# Side-chain substitutions in a minibinder against cysteine dioxygenase

The surface this minibinder covers on its target, cysteine dioxygenase, is a stretch of loop rich in rings. Tryptophans, prolines and a phenylalanine sit alongside a leucine and acidic residues, with backbone groups available for hydrogen bonds.

Target sequence: MRAPDVTLNRQDGTPYLLRWHVIPRNKHFNIYLHKFLGSDDDRALHDHPWWFVSILLKGSYWEHRADGSRNLRKAPSIAFRRATVAHRVELVPLPIWSFEHDRWYEKPATTLIITGRVTRDWGFHCPNGWKHWRKFINHNGCGEK

Starting minibinder, 63 residues: MKFSESARRVLYEILRRYGFDIARSFVREYRASEGSIAAAIRFFRENGFSEKEIAEYIRILRQ

Predicted structure:
């Protein structure tokens, strides 16, 4: 399998999401293969620049929503989300401790994502308001004291 | 916080003897207290550890 086209990293620099471009990226729609190696950053839910269809191909994960609920998604399943829906992915932890990273290992999950075109900027839903993704990454998350 | 070798030893004993849910709770609470011995004692008592076990685990944590 070829190297991923995009790798998203945790704060400590280790990868938590691998992305492959199933088709050449374009302005009309895209198809991404995602492999989650870790949970999304738990400091805030995020939204998206496009609507998407998520096909969970392997594994399971908890999807956290803005109303405070979380729901377990199990493969195989399919879901549609509007761009403005805020969520985050929490993988199921395994009872195996990483000495190197001081955290529980998490069970990977694989999804196929079909997106529409970009219609908005996206970001994180912090306690003090919505924060553009670039600011979240560059300014230590939500800016908690 | 980074767990010391001593804290990791205690963590694995908790995992082995009491299971994953209790071990995850220990990690969460011990980190939140930044490794407080008083918080560890409280955690162990709240979760039904015997006083003999508590004394042994605290001895290890202090190493």

Every structure and binding outcome described here is computed, not measured.

In the starting model, the binder's first helix presents R8, L11 and Y12 to the target's aromatic group of W97, F99 and W104. The second helix sets F20, A23, R24 and V27 around target W104, with F20 also covering target P93, L94 and P95. Binder K2, R8 and R31 make polar contacts with target D102.

Each candidate is made from the current lead, the best design so far, and compared with it. The starting design is the first lead.

## A23M

What does A23M mean for binding to the target?

Result: Reduced binding is predicted, and the lead is unchanged.

Binder A23, on helix 2, rests its methyl group against target W104. With methionine there, the binder has no reliable placement on the target. A plausible reading is that the helix lies too close to the tryptophan to admit a long side chain.

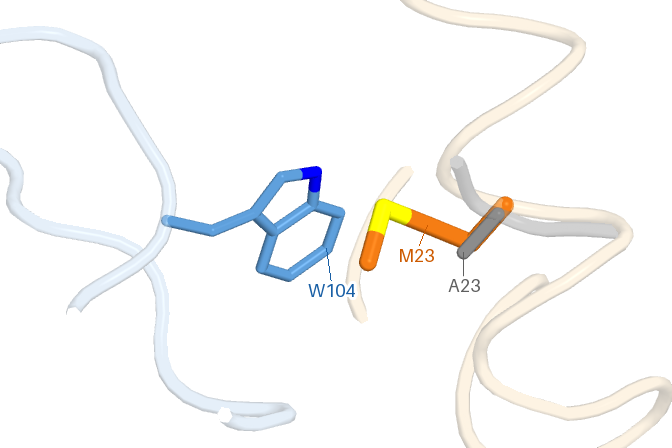
A23M overlaid on the lead's pose beside target W104, with the old side chain gray, the new one orange and the target blue. The close-ups each come from a single predicted structure, whose polar contacts are dashed; the discussion ignores those that don't recur across predictions.

## Y12N + F20I

Should Y12N + F20I bind worse than the current lead?

Result: Yes, it is predicted to bind worse, so neither substitution is kept.

Binder Y12 lies against target W97 and F99, while binder F20 spans target P93, L94, P95 and W104. This candidate removes an aromatic ring from each helix, and its position becomes uncertain. The polar asparagine, the branched isoleucine or both could be responsible.

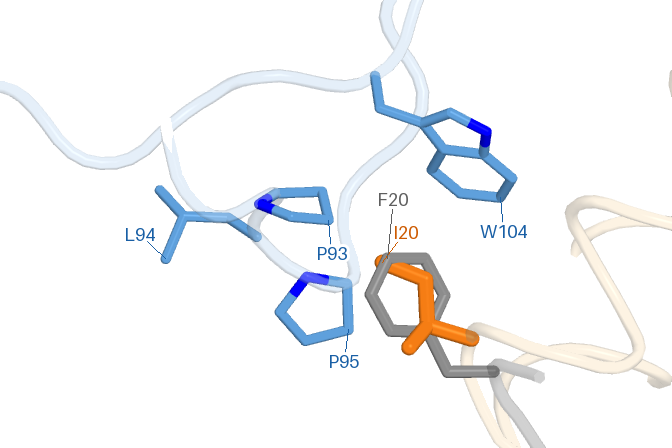
F20I with target P93, L94, P95 and W104.

## Y12R

Does Y12R do anything to binding at all?

Result: Yes, it weakens predicted binding, and the lead stays as it is.

Arginine replaces the helix 1 tyrosine that touches target W97 and F99, and no dependable complex emerges. Arginine can stack on aromatic rings, but partly burying its charge may cost more here than stacking returns.

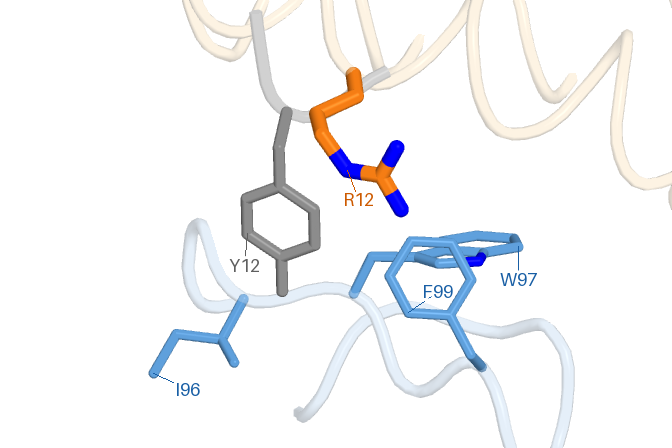
Y12R with target I96, W97 and F99.

## F20K + R31K

If the current lead acquires F20K + R31K, which way does binding move?

Result: Downward, according to the prediction. The pair is dropped.

In the lead, F20 covers the target's proline-rich patch and R31 hydrogen-bonds to the backbone of target D102. The candidate's contacts cannot be read with confidence. Lysine could hurt by charging a nonpolar contact, by missing the hydrogen bond, or both.

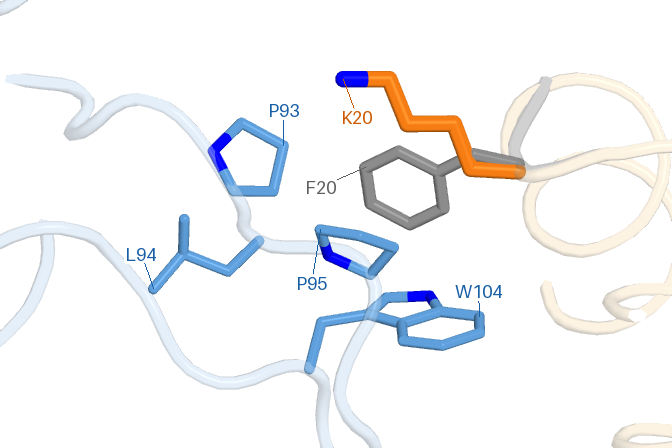
F20K overlaid on the lead's pose, with target P93, L94, P95 and W104.

## R8F + F20Y

Might R8F + F20Y be expected to bind more poorly?

Result: Yes, poorer binding is expected, and the starting design remains the lead.

Binder R8 touches target F99, hydrogen-bonds to its backbone and forms a salt bridge with target D102. Phenylalanine offers neither polar interaction, while tyrosine at binder position 20 adds a hydroxyl near a nonpolar patch. The model settles on no clear arrangement, and the two effects cannot be separated.

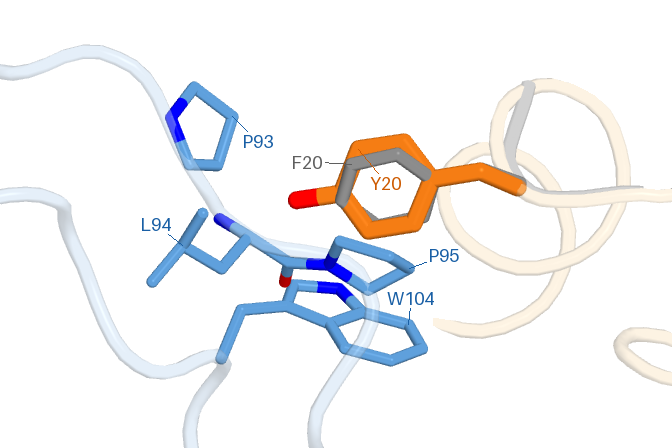
F20Y superimposed on the lead's pose, with target P93, L94, P95 and W104.

## Y12V

What is the consequence of Y12V for binding?

Result: Enhanced binding is predicted, and this candidate becomes the current lead.

Tyrosine at this helix 1 position touches target W97 and F99, whereas valine touches only F99. The contacts alone therefore do not explain the gain. One possibility is that a smaller, wholly nonpolar side chain sits more comfortably beside the target's rings.

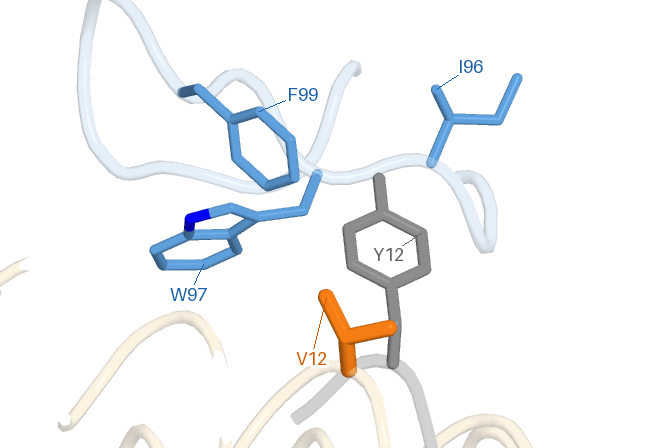
Y12V with target I96, W97 and F99.

## V27Y

Should V27Y bind worse than the lead, which now carries V12?

Result: Yes, far worse in the prediction, so V27 stays.

Binder V27, on helix 2, nestles against target W97 and W104. Tyrosine leaves the complex poorly defined, perhaps because its large ring cannot fit the space that valine occupies next to the tryptophans.

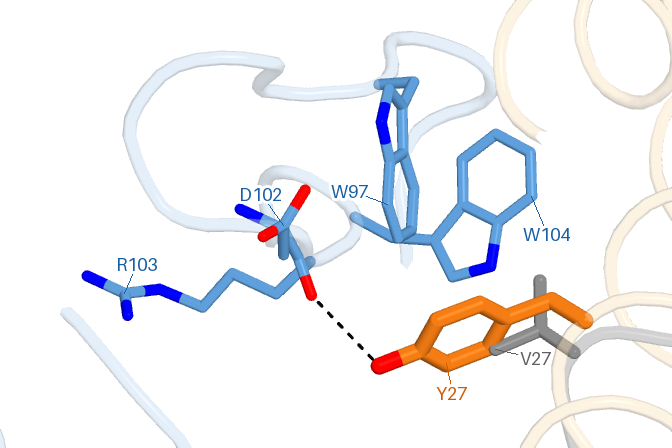
V27Y with target W97, D102, R103 and W104.

## R31K

Does R31K on its own affect binding?

Result: Yes, it greatly weakens predicted binding and is not kept.

Lysine preserves the positive charge, yet the binder no longer docks convincingly. Binder R31 donates a hydrogen bond to the backbone of target D102, so arginine's longer reach and flat guanidinium group probably matter more than charge alone.

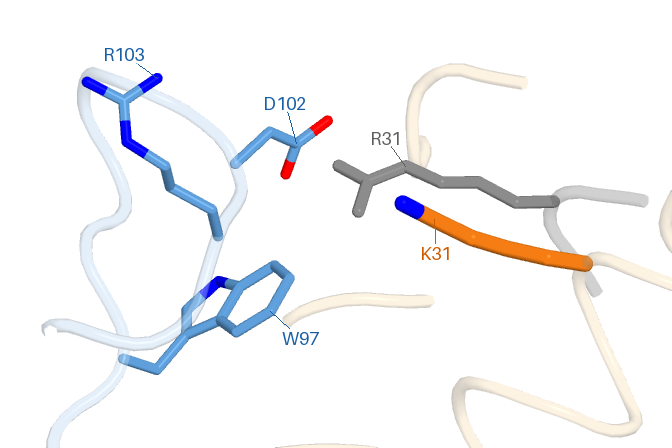
R31K with target W97, D102 and R103.

## L11F

Suppose the current lead gains L11F: where does binding go?

Result: Sharply downward in the model, and the lead keeps L11.

Binder L11 meets target W97 and W104 from helix 1, as binder V27 does from helix 2. Phenylalanine is also hydrophobic, but yields no trustworthy binding arrangement. Its rigid, wider ring may be a poor match for this space.

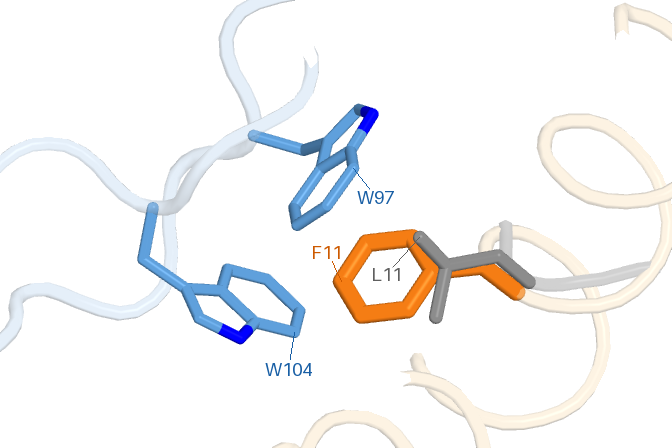
L11F overlaid on the lead's pose, with target W97 and W104.

## F20L

Might F20L bind the target more poorly?

Result: Yes, much poorer binding is expected, so F20 is retained.

Here position 20 changes alone, and that is enough to make the binder's placement uncertain. Leucine keeps the nonpolar character, but probably lacks the broad face with which phenylalanine covers target P93, L94, P95 and W104.

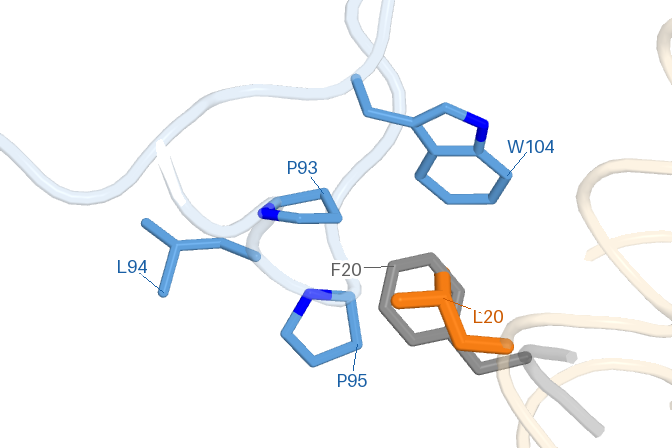
F20L with target P93, L94, P95 and W104.

## V27I

How does V27I bear on binding?

Result: Greatly reduced binding is predicted, and the lead is unchanged.

Isoleucine is just one carbon larger than valine, yet the model cannot place this candidate reliably. Taken with V27Y, this suggests that the fit against target W97 and W104 leaves almost no spare room.

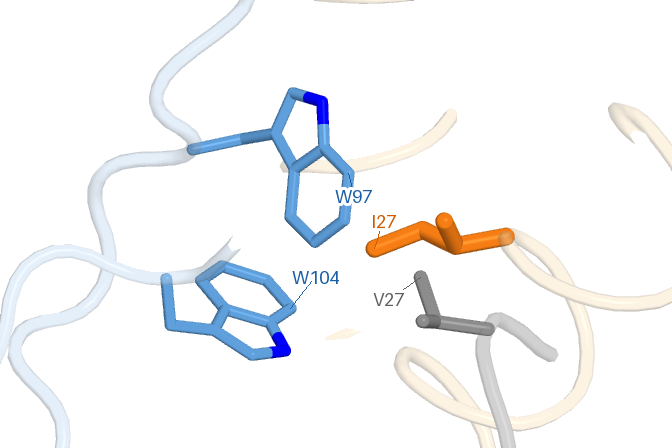
V27I with target W97 and W104.

## L11R

Should L11R bind less well than the current lead?

Result: Yes, it is predicted to bind far less well and is set aside.

The leucine lying against target W97 and W104 gives way to a long, charged side chain, and no well-defined complex results. Since phenylalanine also fares badly, binder position 11 seems to need both moderate size and nonpolar character.

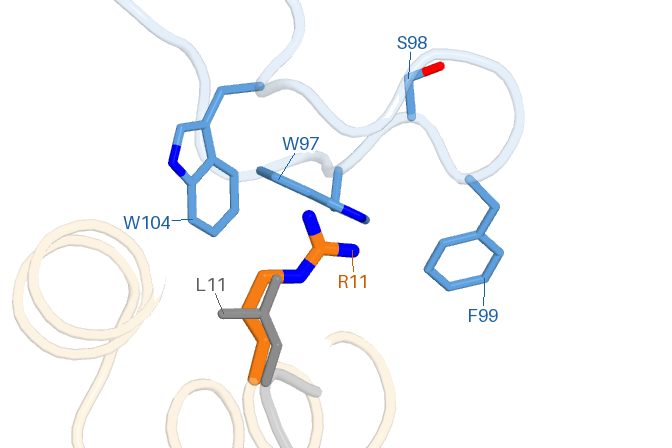
L11R superimposed on the lead's pose, with target W97, S98, F99 and W104.

## R8W

Does R8W make any difference to binding?

Result: Yes, it severely weakens computed binding and is not carried forward.

Tryptophan cannot reproduce the salt bridge from binder R8 to target D102, and its bulk may crowd target F99, which the arginine touches and hydrogen-bonds to. The candidate's geometry is too uncertain to tell which matters.

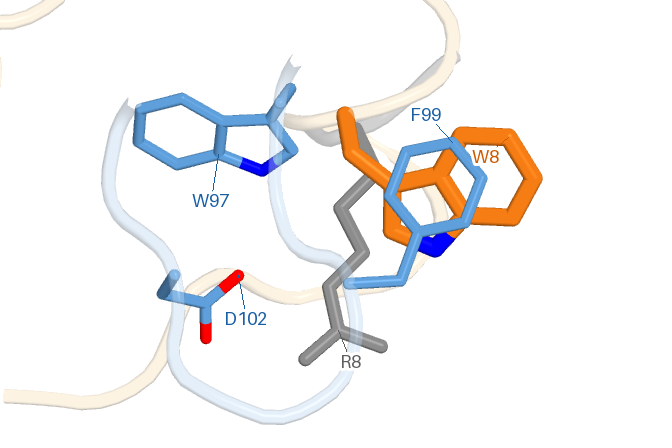
R8W overlaid on the lead's pose, with target W97, F99 and D102.

## V12L

If the current lead takes on V12L, in which direction does binding move?

Result: Upward, the prediction says. The L12 candidate is the new lead.

Both valine and leucine contact target F99, so the gain involves no new partner for this residue. Leucine may cover the ring more fully. It also favors helices more than valine does, which could steady the binder's helix 1.

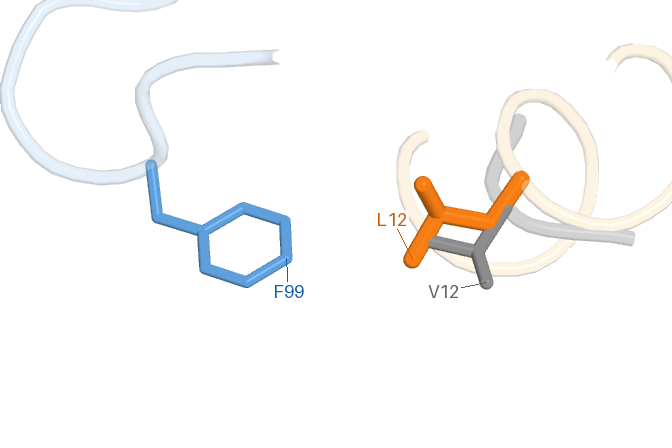
V12L with target F99.

## L11F alongside L12

With leucine now at binder position 12, might L11F be expected to bind more poorly than the lead?

Result: Yes, far poorer binding is expected, and L11 stays.

Binder L11 still contacts target W97 and W104 in this lead, and phenylalanine again leaves the docking unresolved. The repeat suggests that the difficulty lies at position 11 itself, whether valine or leucine is next door.

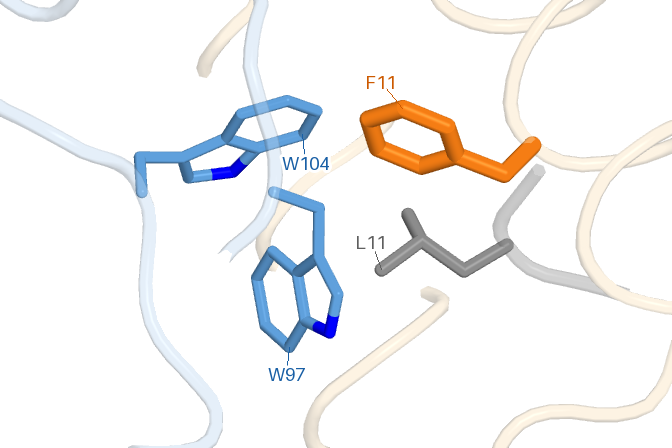
L11F with target W97 and W104.

## L15F + R24M

What does L15F + R24M do to binding?

Result: Strongly reduced binding is predicted, so both substitutions are dropped.

In the lead, L15 on helix 1 touches target W104, and R24 on helix 2 lies against target P93 and W104. The candidate finds no convincing position. Phenylalanine may crowd the tryptophan, or methionine may be a poor stand-in for arginine, but neither is tested alone.

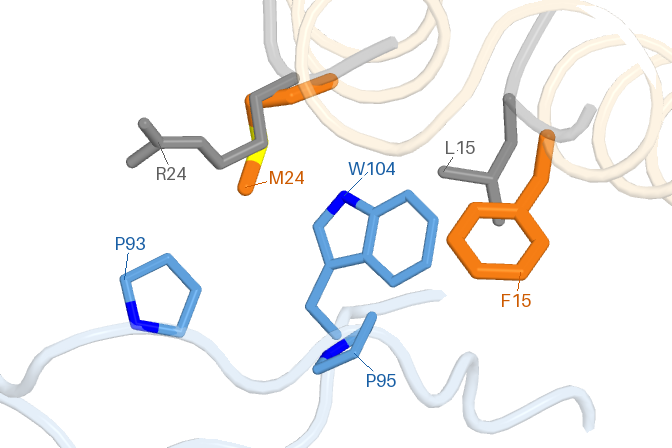
L15F + R24M with target P93, P95 and W104.

## V27Y + R31K

Should V27Y + R31K bind worse than the current lead?

Result: Yes, it is modelled as far worse, and the lead holds.

These helix 2 residues normally meet target W97 and W104 (V27) and the backbone of target D102 (R31). Each substitution is strongly unfavorable alone in an earlier lead. Together they again give no reliable complex, with no sign that one compensates for the other.

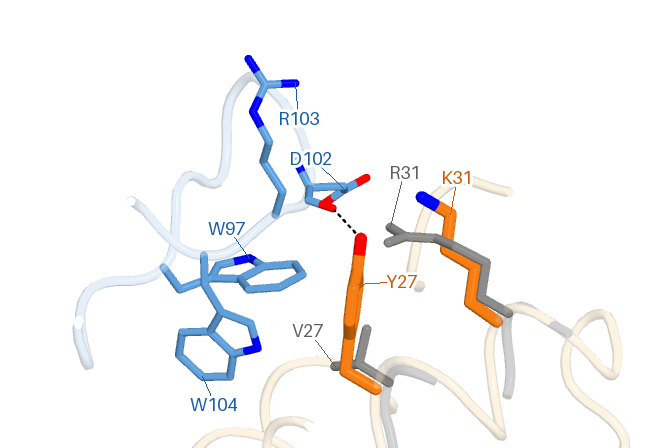
V27Y + R31K with target W97, D102, R103 and W104.

## R8N + L12M

Does R8N + L12M change binding at all?

Result: Yes, it strengthens predicted binding, and both substitutions enter the lead.

Binder N8 gives up arginine's salt bridge to target D102 and its hydrogen bond to the target F99 backbone. It still touches F99 and now hydrogen-bonds to target W97, while binder K2 picks up a hydrogen bond to the F99 backbone.

Binder M12 reaches target W97 as well as F99, where leucine meets only F99. A compact polar residue and a flexible nonpolar one may suit these rings well, though neither can be credited separately.

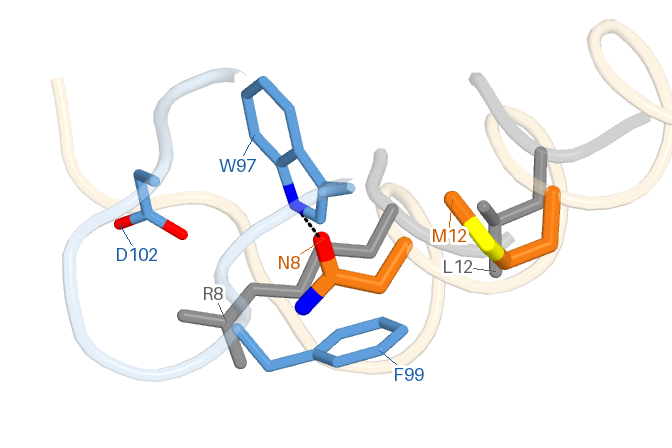
R8N + L12M with target W97, F99 and D102.

## The best design: R8N + Y12M

The best design overall differs from the start by R8N + Y12M and is predicted to bind far better, with a confidently modelled interface.

Final sequence: MKFSESANRVLMEILRRYGFDIARSFVREYRASEGSIAAAIRFFRENGFSEKEIAEYIRILRQ

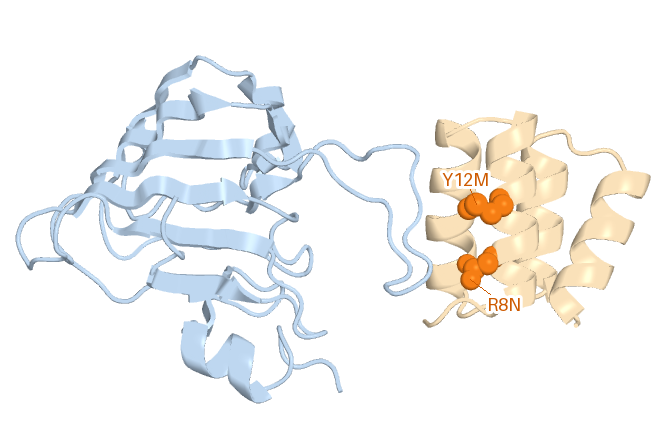
The whole final complex, with the target pale blue, the binder pale orange and the side chains of R8N + Y12M as orange spheres.

## What this target wants from a binder

The predictions favor closely fitted nonpolar side chains around target W97 and W104: leucine at binder position 11, alanine at 23 and valine at 27. Every larger replacement tried at these sites lowers predicted binding. Binder L15 and R24 also border target W104, though they are tested only together. At binder position 20, phenylalanine is favored over the target's proline-rich patch, and even leucine falls far short.

Along the polar edge, the models favor arginine over lysine at binder position 31, where it bonds to the target D102 backbone. In the final model, binder K2 and F3 also engage target D102, but neither is varied.

Binder positions 8 and 12, beside target F99, are where the predicted gains lie. Position 12 does best with a nonpolar, non-aromatic side chain: valine beats tyrosine, leucine beats valine, and methionine paired with asparagine at 8 ranks highest. The predictions argue against arginine at 11 or 12, aromatic bulk at 8, 11 or 27, and assuming that a conservative substitution is harmless.